Designing a minibinder against ribosomal protein L25

This site on the bacterial 50S ribosomal protein L25 posed a mixed chemical problem. Lysines and arginines lay among aliphatic and aromatic side chains, so a binder faced both oily surface, which favors burial, and positive charge, which is costly to bury without a partner. All structures and outcomes here were computed rather than measured, so every statement about binding is a prediction.

Target sequence: MSENLVTIEAVVREQTGKEYARKLRKAGKIPANLMEKGKATSLELDPKWLGKAYKEGKKFNLTLNGETKLVVIKEVHLDAIKRMPLHVDLMYA

Starting binder, 92 residues: MKKYYDLLSSRIKKVLESLYEESKNSDSPYARAMRYEYELLKSGEITDKGEFRYAVYFMFFYYYPGGPNIGISDEEMEEVIEEFEKFIEKLQ

This is the structural model for those sequences.
Amino acid sequence: MSENLVTIEAVVREQTGKEYARKLRKAGKIPANLMEKGKATSLELDPKWLGKAYKEGKKFNLTLNGETKLVVIKEVHLDAIKRMPLHVDLMYA
Amino acid sequence: MKKYYDLLSSRIKKVLESLYEESKNSDSPYARAMRYEYELLKSGEITDKGEFRYAVYFMFFYYYPGGPNIGISDEEMEEVIEEFEKFIEKLQ
């Protein structure tokens, strides 16, 4: 955990599809994927400090299931057609 | 019913407007999505608190990728983000 990096909270998302995308938007959250060896975990991510994390080295302390670990922003996606134009791919550092 | 956008402080409105104006200098998918979100905010079509929060943070993100220069410091942008979060927490 790096002392001066932002901390961003996330929750594992179990549902997908149009209904879930609407629910996520109403919660004010964005979708993210946490990429591990051979697996991707779908997350709901708090967007508040994402921009700062992106600019300050594309890294942040991810809080998930009560545990905080350093992650790297591998990619930021934009899809205006789905009305969910911002989502991110993350990896453990 | 009040439009959420109209309840924002002048400082937050100015930041959003400046980001919108800067987005006009690009035809990228990101810039187009930015303009679309701003138009939704201004029109009053976003009546859900969570959707409003999403839209505003989507626009705030545009500040950070090194694209637009809207004449404010990173510190001021952080103050705007904190001000907005306090606003949204009190919004009914």

At the start, the binder's third helix laid Y54, Y57, F58, F61 and Y64 against the target, with E51 and R53 making polar contacts nearby. Its fourth helix offered carboxylates to target K48, K52 and K55, and Y30 on its second helix rested on target L78. Each mutant was built on the best design so far and compared with it. Below, target residues are labelled as such, and all others are the binder's.

Y57N/E78D left the predicted hold on the target looser, and the starting design stayed. Y57 had lain against target P47 and K48, whereas the smaller asparagine reached only the proline. D78, on the fourth helix, preserved the contact with target W49 and the salt bridge to target K52. Lost ring packing was the likelier cause, though neither change was tested alone.

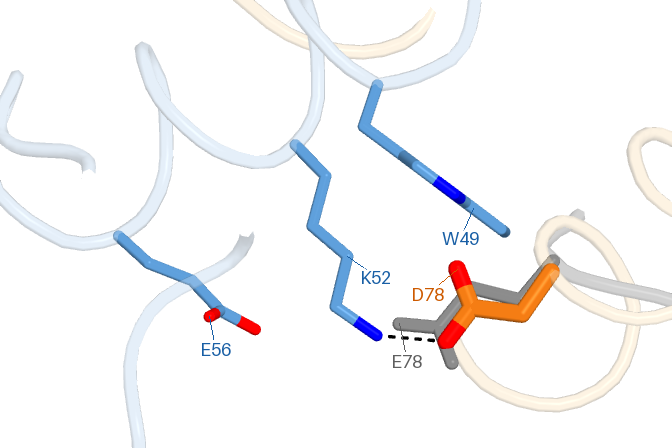
The E78D change near target W49, K52 and E56, with the old side chain in gray, the new one in orange and target residues in blue. The close-ups each come from a single predicted structure, whose polar contacts are dashed; only those that persist from model to model count as bonds in the text.

Following L40F/E51L/Y64F, the binder was expected to bind about as tightly as before, and the changes were not kept. F64 covered target G51, K52 and K55 just as tyrosine had, suggesting that the hydroxyl mattered little. L51 still leaned on target R25 but lost the backbone hydrogen bond to it and the contact with target K26. F40, on the second helix, found no lasting partner.

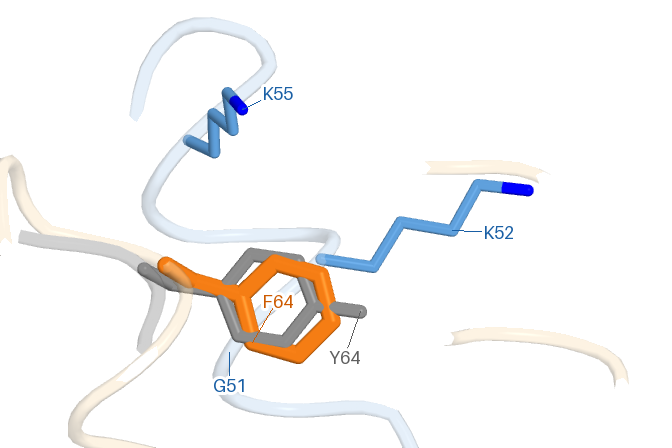
The Y64F change beside target G51, K52 and K55.

With R53W/F61Y, predicted binding suffered greatly, and the mutant was dropped. R53 had formed a salt bridge with target D46 and a hydrogen bond to the backbone of target G28, while F61 had nestled among target L50, G51, Y54, V76 and L86. The mutant could not be placed reliably on the target. Losing the charge pair or pushing a hydroxyl into an oily pocket could each have been responsible.

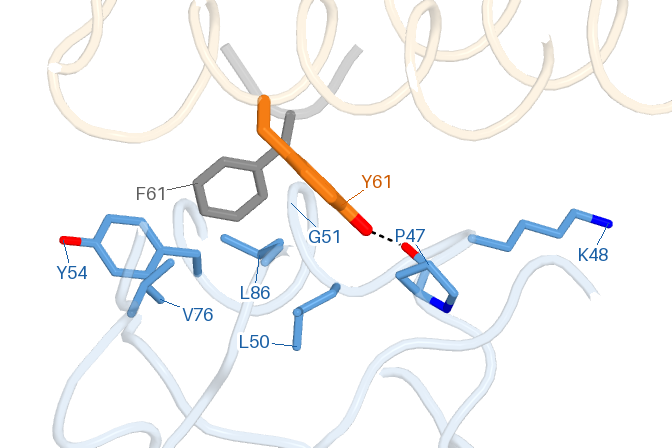
The F61Y change among target P47, K48, L50, G51, Y54, V76 and L86.

D48Q/P65A tightened the modelled hold and became the best design so far. In the third helix, P65 had only grazed target Y54, and alanine settled against it. Loop residue 48 went from brushing target K26 to having no regular partner, while the backbones of G50 and E51 gained hydrogen bonds to target G28 and K26, respectively. Removing a helical proline may have improved the seating, but the credit belonged to the pair.

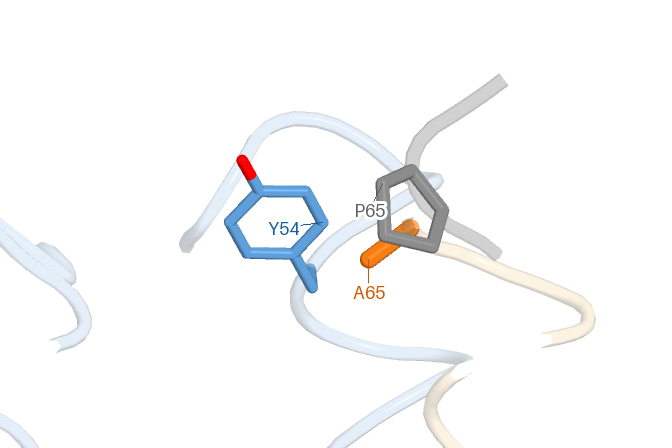
The P65A change next to target Y54.

After K13R/Y36E/I72V, predicted affinity was about the same, and the changes were not adopted. Position 13 in the first helix and position 72 in a loop had no consistent target contact before or after. E36, on the second helix, merely skimmed target A80, so the interface had little reason to respond.

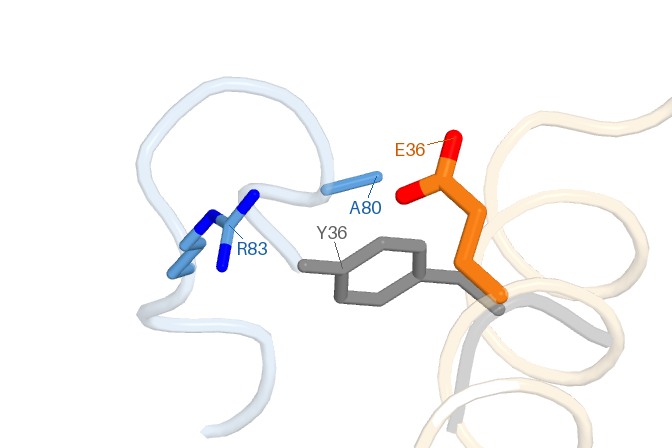
The Y36E change with target A80 and R83.

As for Q48E/F58M/E85D, computed binding was essentially unaffected, and the best design so far stood. F58 had touched target L78, P85 and L86, of which methionine retained only L86. On the fourth helix, D85 added a salt bridge to its contact with target K48, and E48 brushed target K26. Small gains may have offset the lost packing.

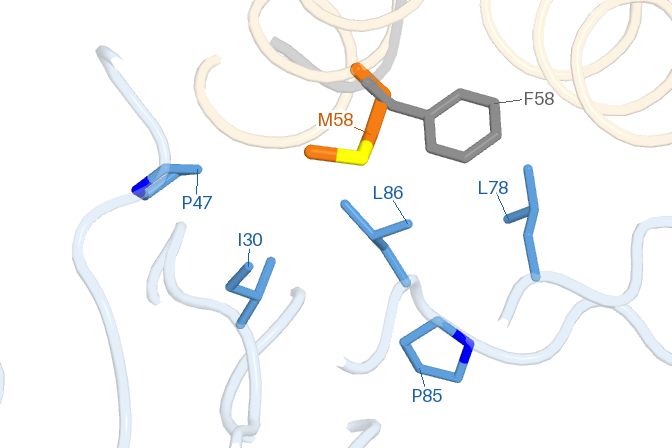
The F58M change with target I30, P47, L78, P85 and L86.

Y36E/P68L/E78D made the predicted hold much tighter, and all three changes were carried forward. E36 only just reached target K82, and loop residue 68 stayed clear of the target. D78 kept its contacts with target W49 and K52 without the glutamate's closeness to the like-charged target E56. Elsewhere, Y30 gained a hydrogen bond to the backbone of target V76, L40 settled on target R83, and F58 left target L78.

These contacts did not readily explain so large a gain. Y36E and E78D had each appeared in a mutant that brought no improvement, which pointed to P68L or to the combination, perhaps acting through the binder's shape.

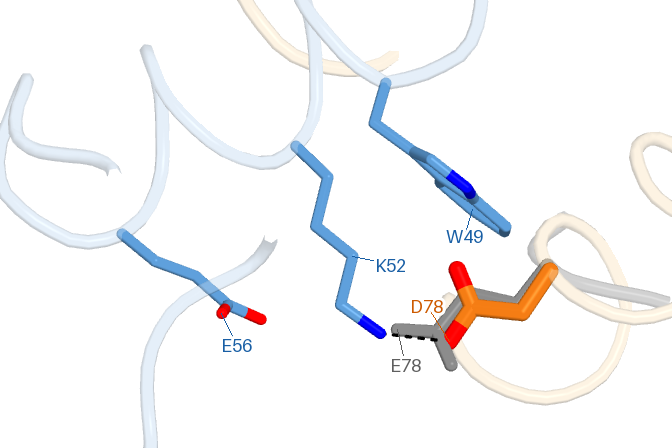
The E78D change with target W49, K52 and E56.

Following I46E/G50I/I81Y, the binder was predicted to bind far less tightly, and the mutant was discarded. Loop residue I46 had lightly touched target R25 and R83, G50 had bonded backbone to backbone with target G28, and I81 had packed against target K48 and W49. No trustworthy complex emerged. A branched side chain in place of glycine might have blocked that close approach, although the other changes could not be cleared.

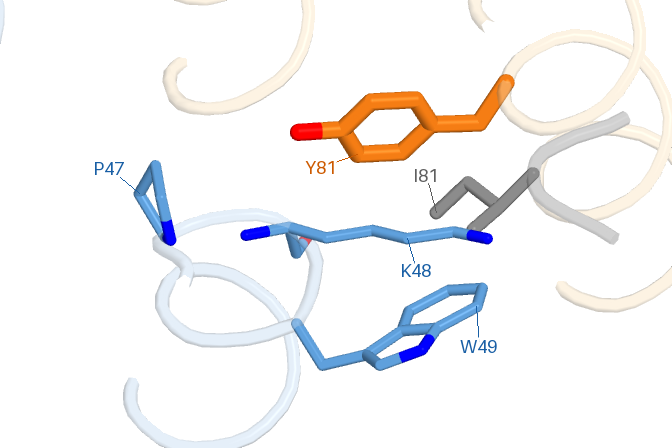
The I81Y change near target P47, K48 and W49.

With E51K/R53E, modelled binding fell sharply, and neither change was kept. In the best design so far, E51 formed salt bridges with target R25 and R83. Lysine lost these and simply lay against target K26. E53 gave up the arginine's bonds to target D46 and G28, and the salt bridge from E37 to target R25 also vanished. Each reversal put a like charge where an opposite one had been paired, which probably explained the loss.

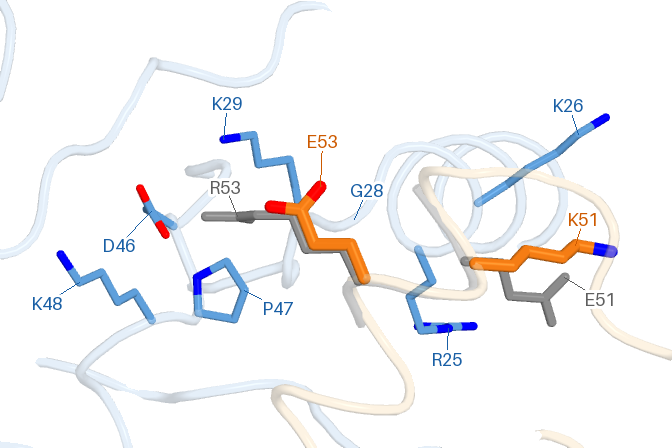
The E51K and R53E changes with target R25, K26, G28, K29, D46, P47 and K48.

E51A/Y57I left the predicted hold much looser and was set aside. I57 still covered target P47 and K48. A51 kept the backbone bond to target K26 but lost the packing on target R25 and the salt bridges to target R25 and R83, making it the stronger suspect. The earlier tolerance of E51L was compatible with this, since E51 had not formed those bridges in the starting design.

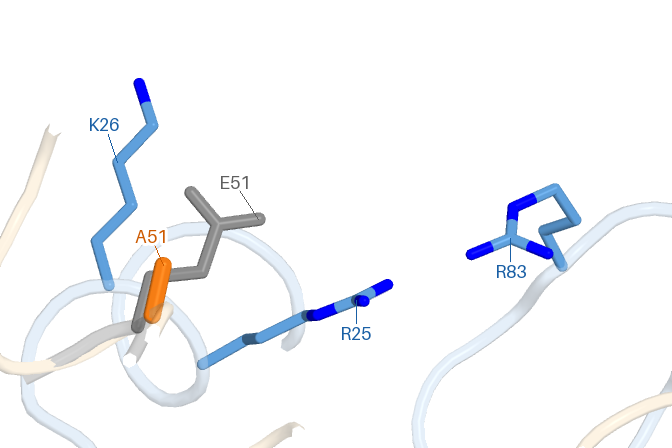
The E51A change facing target R25, K26 and R83.

After A33M/Y54L/F58N, the binder was expected to bind less tightly, so the best design so far remained. Y54 had packed against target R25, I30 and P85 and hydrogen-bonded to the backbone of target L86. Leucine lost that bond and shifted to target R25, G28 and M84. Polar N58 scarcely met the oily patch where phenylalanine had touched target L86. On the second helix, M33 extended alanine's contact with target L78 to target P85, apparently too little to replace the rings.

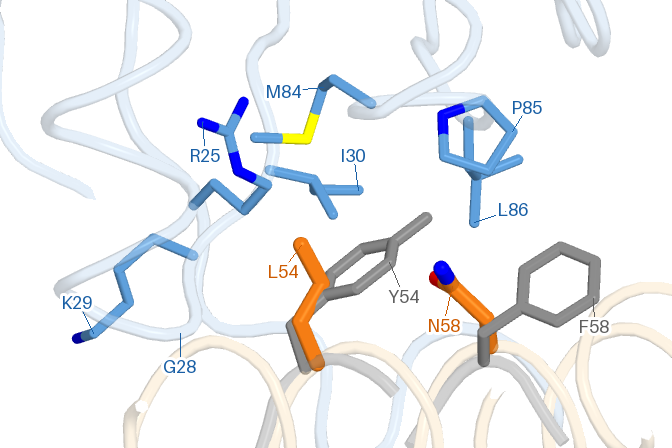
The Y54L and F58N changes with target R25, G28, K29, I30, M84, P85 and L86.

In the case of E37K/E51M, predicted binding suffered badly, and the mutant was not retained. K37, on the second helix, traded the salt bridge with target R25 for a hydrogen bond to the backbone of target R83. M51 packed against target R25 and K26 but had no charge to offer. Packing apparently could not replace carboxylates beside these arginines.

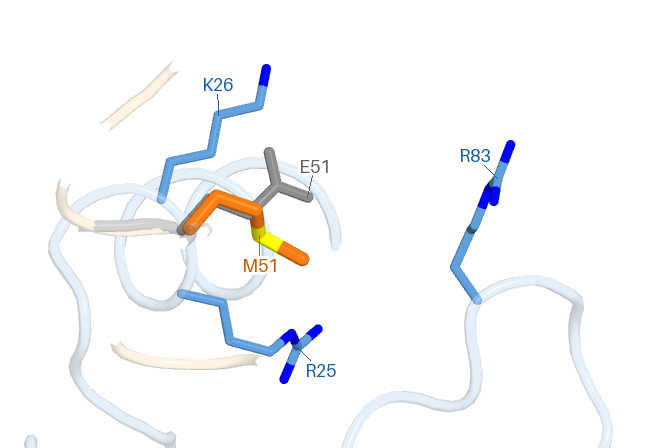
The E51M change beside target R25, K26 and R83.

Y30G/Y54L/Y64P greatly loosened the modelled hold and was dropped. Glycine lost the hydrogen bond from Y30 to target V76 and most of the contact with target L78. L54 again failed to reach target I30, P85 and L86, and P64 lost touch with target K52. Glycine and proline also tend to destabilize helices, so damage to the fold may have added to the loss of the rings.

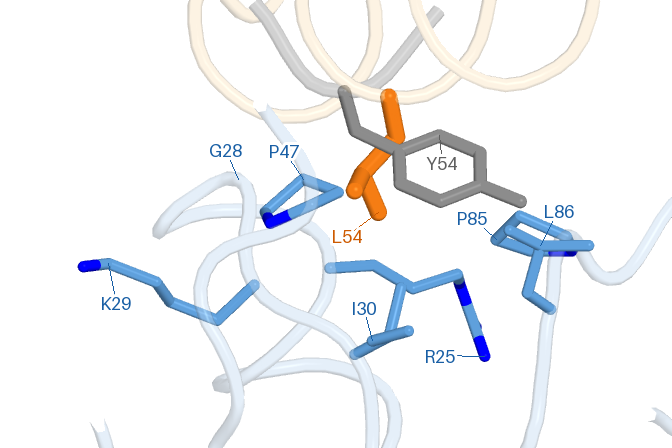
The Y54L change with target R25, G28, K29, I30, P47, P85 and L86.

Following E45D/D78S/I81F, expected affinity was far lower, and the changes were discarded. S78 lost both target W49 and the salt bridge to target K52, while loop residue 45 lost its hydrogen bond to target R83. F81 touched target K48 and W49 as isoleucine had. The bonds from G50 and R53 to target G28 also disappeared, suggesting a disturbance well beyond the changed residues.

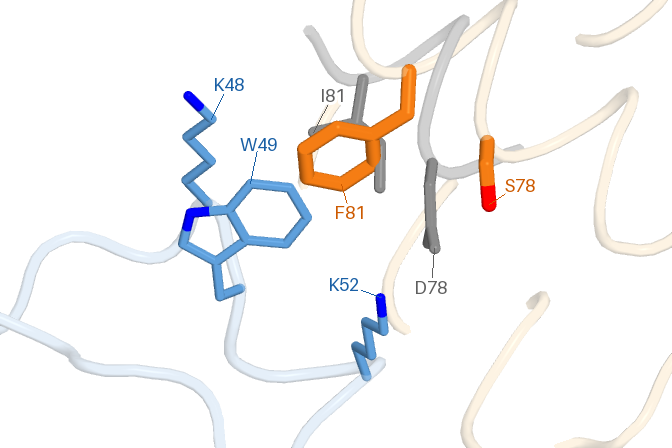
The I81F and D78S changes with target K48, W49 and K52.

With E37Q/Y64E/D74E, computed binding declined steeply, and the mutant was not taken forward. Q37 exchanged the salt bridge to target R25 for a hydrogen bond to the backbone of target K82. E64 kept the tyrosine's neighbors and added a salt bridge to target K55. E74, on the fourth helix, still paired with that lysine but came close to target E56. The new bridge probably could not repay the lost ring, the lost arginine pairing and the added repulsion.

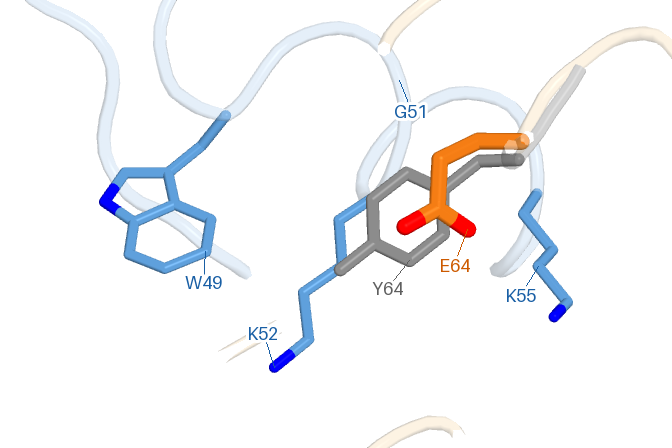
The Y64E change with target W49, G51, K52 and K55.

Y54N/E82L/E85R left the predicted hold far looser and was not kept. N54 hydrogen-bonded to the backbone of target R25 and touched target G28, but abandoned target I30, P85 and L86. L82 lost the glutamate's salt bridge to target K48 and its contact with target W49, while R85 set a positive charge against the same lysine. Lost packing and poorer charge matching plausibly both contributed.

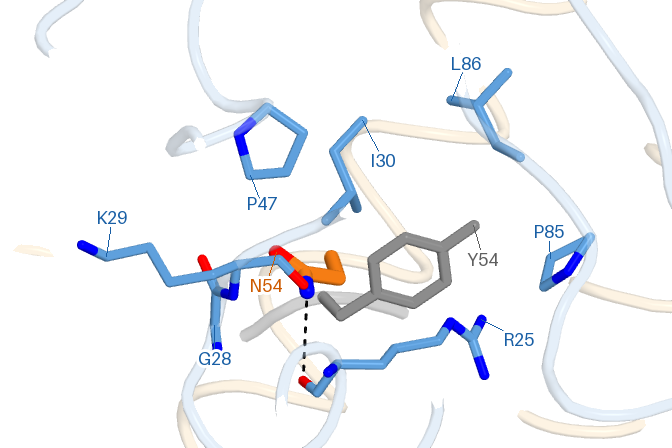
The Y54N change with target R25, G28, K29, I30, P47, P85 and L86.

The best design overall carried Y36E/D48Q/P65A/P68L/E78D. It was predicted to bind far better than the start, and its interface was modelled with confidence.

Final sequence: MKKYYDLLSSRIKKVLESLYEESKNSDSPYARAMREEYELLKSGEITQKGEFRYAVYFMFFYYYAGGLNIGISDEEMDEVIEEFEKFIEKLQ

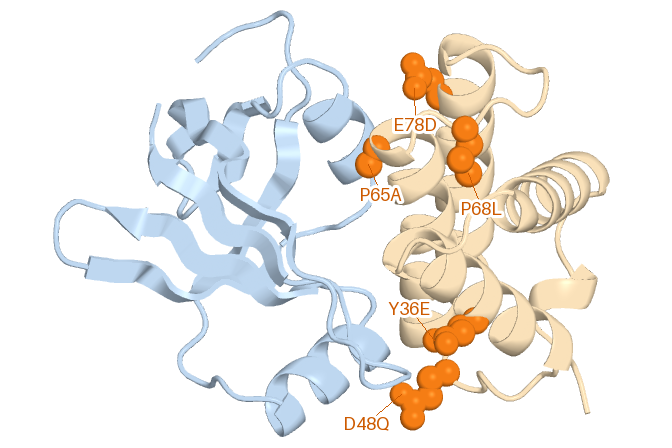
The final complex, with the target in pale blue, the binder in pale orange and side chains that differ from the start as orange spheres.

Because changes always came in groups, the lessons for single positions were inferences. The predictions favored an aromatic face on the third helix: tyrosine at 54 to reach target I30, P85 and L86, tyrosine at 57 over target P47 and K48, phenylalanine at 61 in the oily pocket, and tyrosine or phenylalanine at 64. Position 58 accepted phenylalanine or methionine, and Y30 supplied both packing and a hydrogen bond beside this face.

Around that core, the predictions favored matched charges: glutamates at 37 and 51 for the target's arginines, arginine at 53 for target D46, and acids at 74, 78 and 82 for target K55, K52 and K48, respectively. They also favored keeping glycine at 50 and isoleucine at 81, and the improved designs had shed the prolines at 65 and then 68. They disfavored reversing or removing paired charges, swapping interface rings for small or polar side chains, and putting bulk where the two backbones met.